Scientist: The target is FMN reductase (NADH) RutF from Acetobacteraceae, with the sequence: MQPDDIVVDEQTFVPAELFREAMSRLGAPVTVVATDGPAGRQGLTVSAITSVSDTPPTVLVCLNRSNRSHEAFRRNGVVGISILGRGHDDVAGVFASSRRTPEEKFASGVWRVGKTGAPLLDDAAVTLDCVIEDIRTSGTHDVLFCAVRDIVISDAVAAGLAWCGRTFHHLPFAPLAASLKVENTV

The starting minibinder is: MTIREFIESIDDSESFKENLIDILDAMEDPTEAKNIILIYLADFYGQYGDDQDEFEELLDEYIEEKEAQ

Colleague: All the structures here are computed, and every effect on binding is inferred from them rather than measured.

Scientist: Would I39S with Y40L be a step backward for this binder?

Colleague: No, the prediction is more like standing still, so the starting design remains the baseline. In the binder's third helix, I39 rests against target A92, G93 and F168. Serine keeps F168 and hydrogen-bonds to the G93 backbone. Leucine at 40 stays on target W163 and trades R166 for T167. Binder D43 loses W163, but the gains and losses seem to cancel.

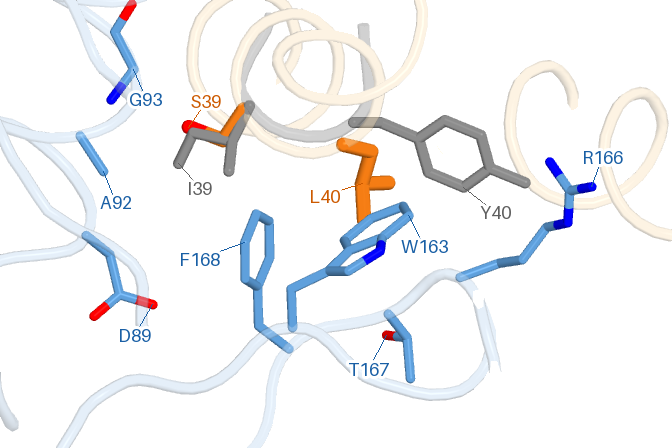
I39S and Y40L near target A92, G93, W163 and F168, with old side chains gray, new ones orange and target residues blue. These views use one predicted model apiece and draw its polar contacts as dashes; the text counts only contacts that most of the models share.

Scientist: Is the D12P and F44R candidate predicted to bind more tightly than the baseline?

Colleague: No, less tightly, and it has no reliable placement on the target. Loop residue D12 forms a salt bridge with target R20, and F44 in the third helix leans on the same arginine. Proline removes the complementary charge, while R44 would bring a repelling one. Either could be responsible.

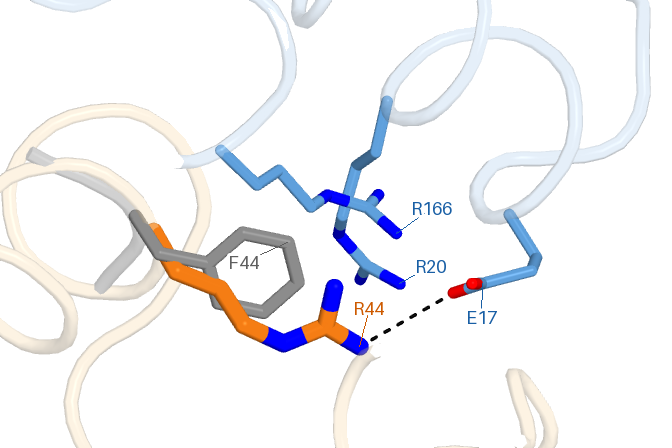
F44R with target E17, R20 and R166.

Scientist: How's binding affected by D43H and Q52E?

Colleague: It isn't, really, in the predictions, so the baseline stands. Binder D43 hydrogen-bonds to target S47 and W163. Histidine keeps the bond to S47 and still lies against W163. In the fourth helix, changing Q52 to glutamate trades a hydrogen bond to the target's A96 backbone for one from its own backbone to S98. Both replacements are polar and preserve similar contacts.

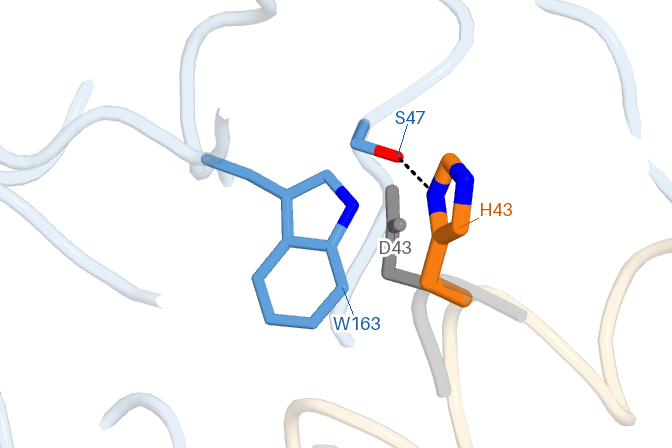
D43H beside target S47 and W163.

Scientist: Any binding benefit from N35V and E56K?

Colleague: None. The pair is a predicted liability, and the modelled complex becomes uncertain. Binder N35 sits against target G93, while E56 in the fourth helix hydrogen-bonds to target S97 and S98 and lies along R99. A lysine beside that arginine looks unfavorable, though the valine may contribute too.

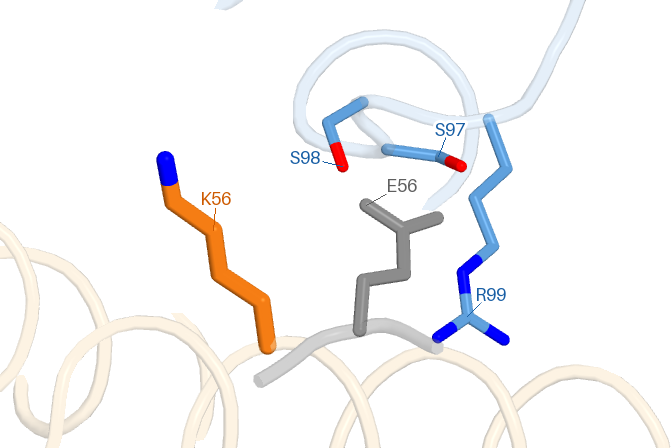
E56K with target S97, S98 and R99.

Scientist: Would I39P with Y40M set the binder back?

Colleague: No, predicted binding holds about level, and neither edit is kept. Proline at 39 retains target G93 and F168 and touches A96 in place of A92. Methionine at 40 keeps target W163 but lets go of R166. Both can still cover nonpolar surface, which may explain the tolerance, although proline usually strains a helix.

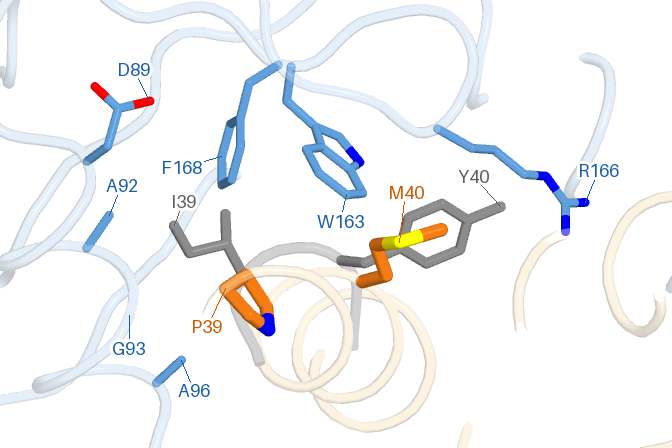
I39P and Y40M among target A92, G93, A96, W163, R166 and F168.

Scientist: Does the S13H and E56D candidate bind more tightly than the baseline?

Colleague: No, it's predicted to bind less tightly, with no dependable binding position. Loop residue S13 touches target E17 and bonds to it through the backbone. Aspartate at 56 keeps the charge but is shorter, so it may not reach target S97 and S98. Reach could matter as well as charge, but the bulkier H13 is also a suspect.

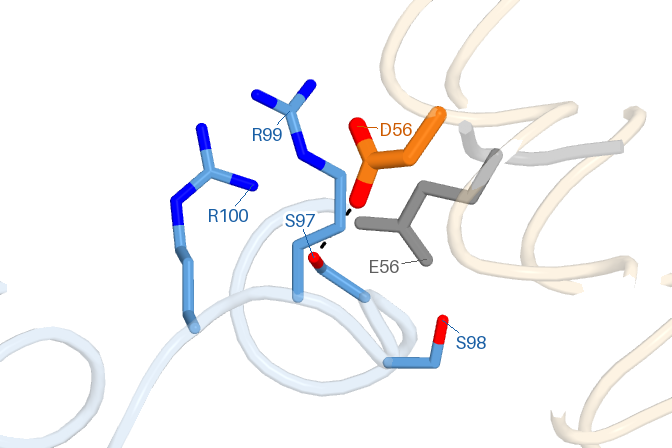
E56D near target S97, S98, R99 and R100.

Scientist: What do I39V and E57K do to binding?

Colleague: They improve it in the predictions, and this becomes the baseline. The binder shifts: V39 keeps target A92 and F168 and meets W163 instead of G93. Binder I36 also reaches W163, and N19 replaces F16 against target R166. E57 lay against target R99, which K57 only grazes. The smaller valine may let the helix settle differently against the aromatic patch, but I can't separate the edits.

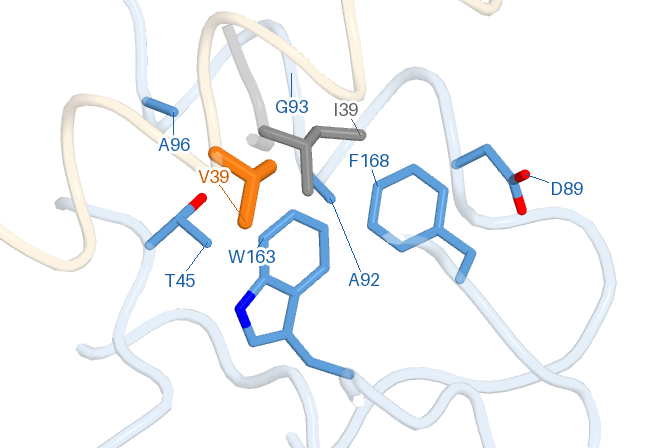
I39V with target A92, G93, A96, W163 and F168.

Scientist: Is there anything to gain from T2N and G46D?

Colleague: No predicted benefit, no harm, so the baseline stays. Binder position 2 has no lasting contact either way, and loop position 46 only brushes target N64 and S66 as glycine or aspartate. Elsewhere, binder E56 gains a salt bridge to target R100, while Y45 and Q52 lose hydrogen bonds to target R20 and A96.

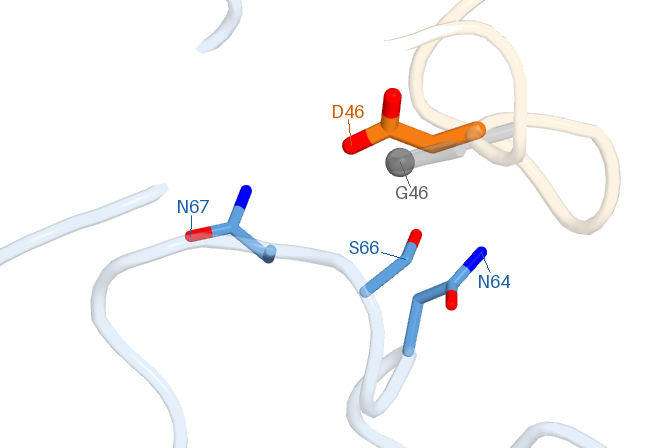
G46D near target N64, S66 and N67.

Scientist: Would N35M with E56A be a step backward?

Colleague: Yes, predicted binding worsens sharply, and no convincing complex emerges. In this baseline, binder N35 hydrogen-bonds to target D90, and E56 to target S97 and the S98 backbone. Neither methionine nor alanine has a side chain able to replace those bonds, so the candidate plausibly loses its polar anchoring on both helices.

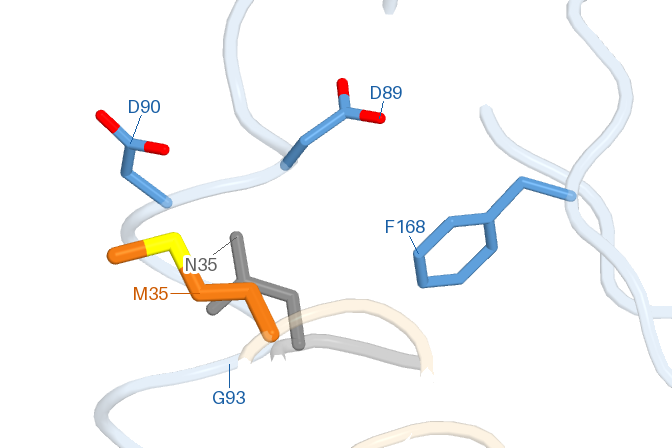
N35M with target D89, D90, G93 and F168.

Scientist: Is binding expected to be tighter than the baseline's with K34Q and F44S?

Colleague: Yes, tighter in the predictions, and both edits carry forward. Binder K34 sat close to target R100, another positive charge, and neutral glutamine makes no lasting contact. Serine at 44 hardly reaches target R20, where phenylalanine rested. Its neighbor Y45 loses a hydrogen bond to R20 and gains contact with target H141. Relief of repulsion may help, and the F44 ring appears dispensable.

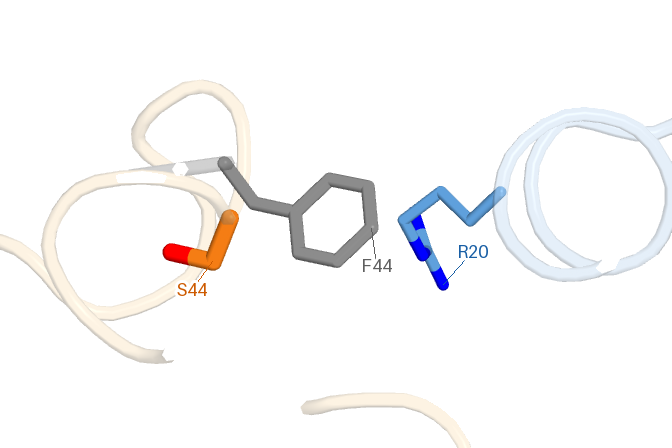
F44S beside target R20.

Scientist: How does binding respond to E32Q and D43Y?

Colleague: Negatively, by prediction. Binder Q32 replaces a like-charge encounter with target D89 with a hydrogen bond, which sounds helpful, but it loses target F168. Tyrosine at 43 touches target T45, V46, S47 and W163 and bonds to the V46 backbone, yet gives up aspartate's hydrogen bonds to S47 and W163. The tolerated histidine kept the S47 bond, so that bond may matter more than added bulk.

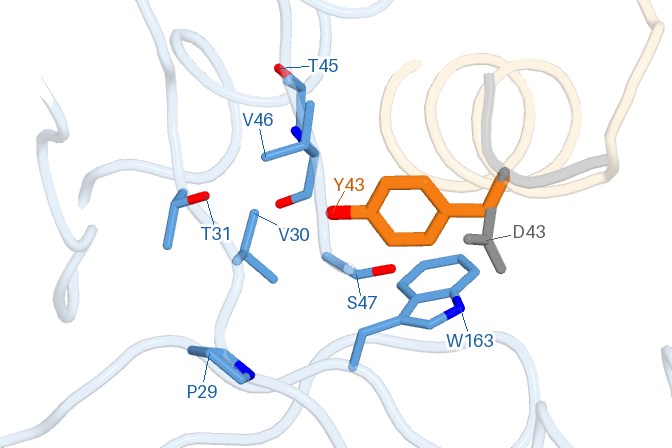
D43Y among target T45, V46, S47 and W163.

Scientist: Any binding benefit from N19L and Y45R?

Colleague: None. They're a large predicted liability. Leucine in the binder's second helix touches target R166 just as N19 did. Y45, at the end of the third helix, lies against target F19 and H141, and arginine keeps only H141. Binder S13 and I36 also lose target E17 and T167. Swapping an aromatic ring for a charge beside F19 is my likelier explanation.

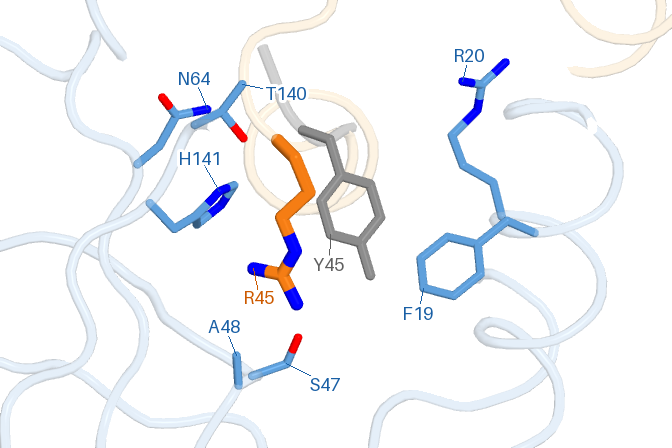
Y45R with target F19, R20 and H141.

Scientist: Would E32I with E56P cost the binder ground?

Colleague: Yes, a great deal in the predictions, which can't place it with any certainty. Isoleucine removes the charge beside target D89. Proline, though, removes E56's hydrogen bonds along target S97, S98 and R99, and may distort the fourth helix. Every candidate replacing E56 so far has lost a reliable fit, although always alongside another edit.

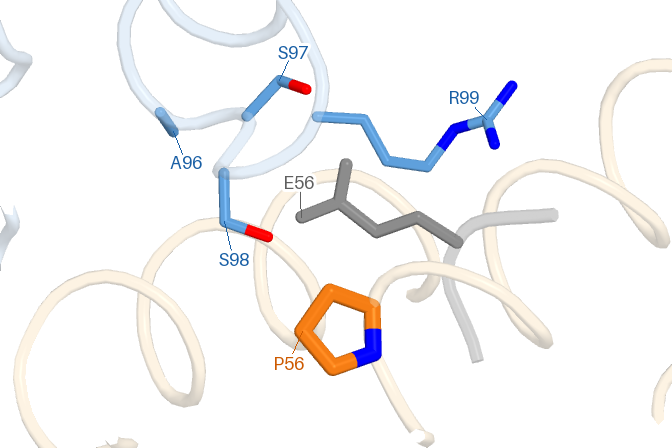
E56P laid onto the earlier design's pose, beside target A96, S97, S98 and R99.

Scientist: Does the N35S and D53N candidate hold the target more tightly than the baseline?

Colleague: No, less tightly, as modelled. Binder N35 hydrogen-bonds to target D90 and the D89 backbone, and touches G93 and F168. The shorter serine keeps only F168. In the fourth helix, N53 retains target S98 and R99, but without aspartate's charge it loses the salt bridge to R68. Either loss could account for the decline.

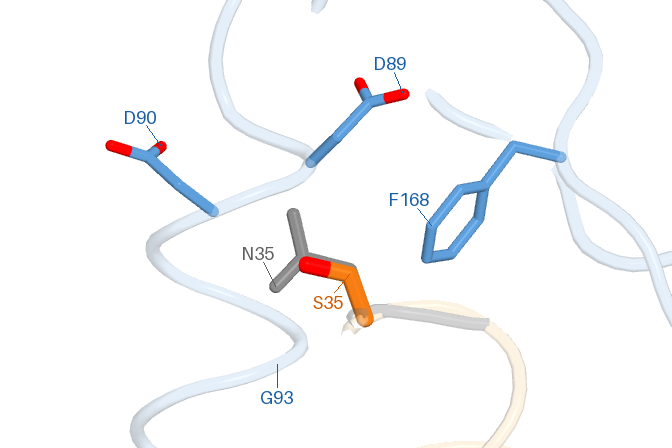
N35S near target D89, D90, G93 and F168.

Scientist: How's binding affected by Q47D and I63V?

Colleague: Positively, in the predictions, making this the baseline. Loop residue Q47 has no lasting contact here, whereas D47 hydrogen-bonds to target S98 and, through its backbone, to S66. Binder Y45 gains backbone bonds to target N64 and S66, though D12 loses its salt bridge to target R20. Aspartate suits serine hydroxyls, and position 63 stays out of contact, so D47 is the likelier contributor.

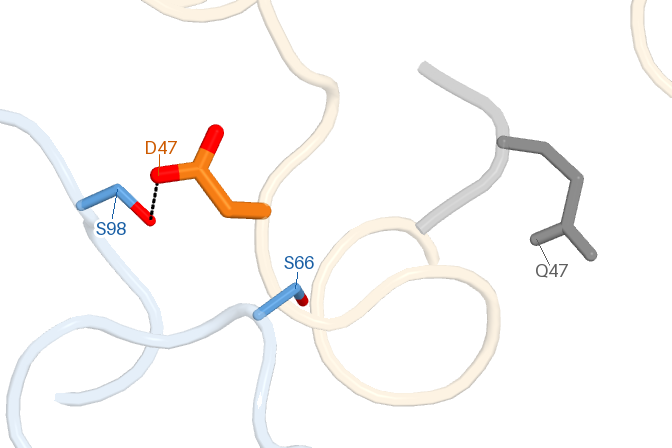
Q47D with target S66 and S98, the old binder laid onto the new pose.

Scientist: Do D22S and Y48D bring any benefit?

Colleague: None, they're predicted to hurt. Neither binder position, 22 in the second helix or 48 in the loop, holds a contact before or after, so direct contacts don't explain it. Binder Y45 does lose its backbone bonds to target N64 and S66, which suggests an indirect disturbance of the loop.

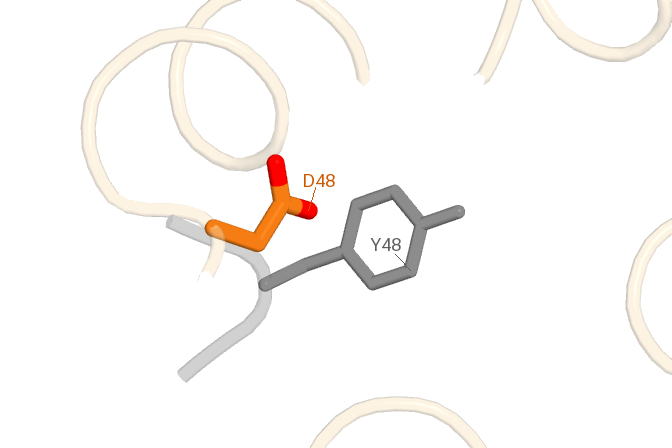
Y48D, with no target residue close enough to be drawn.

Scientist: Would S15E with Q52K be a step backward?

Colleague: Yes, predicted binding worsens. In the second helix, S15 hydrogen-bonds to target E17. Glutamate trades that for a salt bridge to target R20, while lying against the similarly charged E17. K52 touches target S98 as glutamine did. Binder D12 regains its bridge to R20, but Y45 again loses its backbone bonds, and the added salt bridges apparently don't compensate.

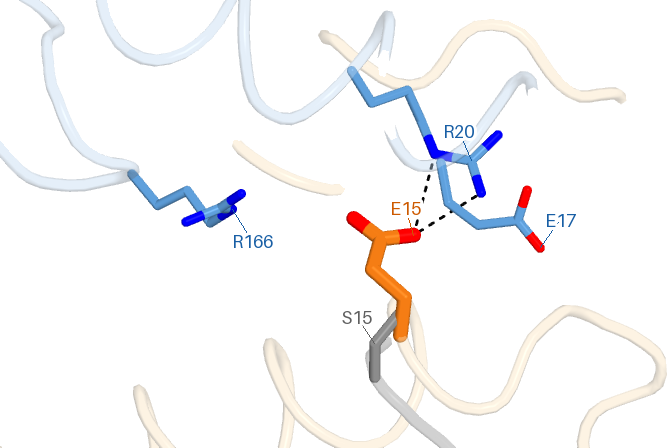
S15E among target E17, R20 and R166.

Scientist: Is the V39A and K57Q candidate predicted to bind more tightly than the baseline?

Colleague: No, far less tightly. Binder V39 touches target A92, A96, W163 and F168, and alanine keeps only the aromatic residues. Position 57 goes from no lasting contact to skimming target R99. Binder E32 also loses F168, and Y45 its bond to target N64. Alanine may underfill the site, but serine was tolerated in the earlier pose, so size alone isn't a sure explanation.

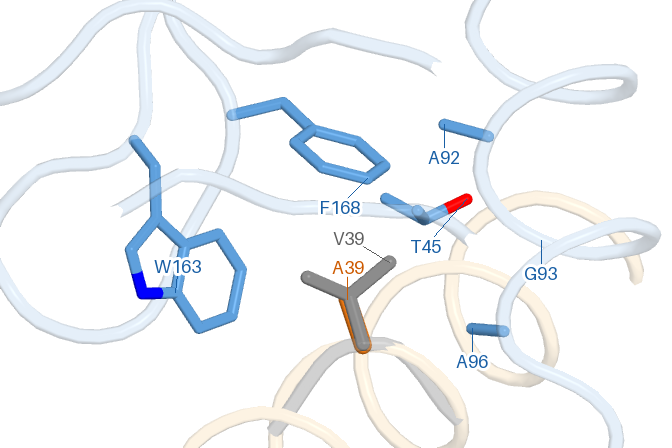
V39A with target A92, G93, A96, W163 and F168.

Scientist: Which design comes out best overall?

Colleague: The one carrying K34Q, I39V, F44S, Q47D, E57K and I63V. It's predicted to bind far better than the start, with a confidently modelled interface: MTIREFIESIDDSESFKENLIDILDAMEDPTEAQNIILVYLADSYGDYGDDQDEFEKLLDEYVEEKEAQ

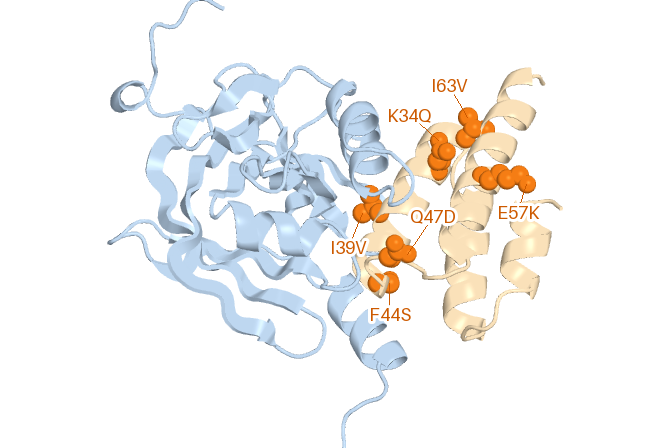
The whole final complex, with the target pale blue, the binder pale orange and side chains that differ from the start as orange spheres.

Scientist: So what does this target want from a binder?

Colleague: The predictions favor a helix laying nonpolar side chains across target A92, A96, W163 and F168. Binder I36, V39, Y40 and A42 do that, with valine the best supported choice at 39 and some latitude at 40.

Around that patch, they favor polar groups with the right reach: binder N35 for target D89 and D90, aspartate or histidine at 43 for target S47, D53 near target R68, and especially E56 along target S97 to R99. The loop fares best with D47 meeting target S66 and S98, and Y45's backbone bonded to target N64 and S66. Neutral Q34 and small S44 suit the edges near target R100 and R20.

They disfavor candidates that replace binder N35 or E56, shrink 39 to alanine, put tyrosine at 43, or put arginine at 44 or 45. Since the edits come in pairs, each preference for a single position remains an inference.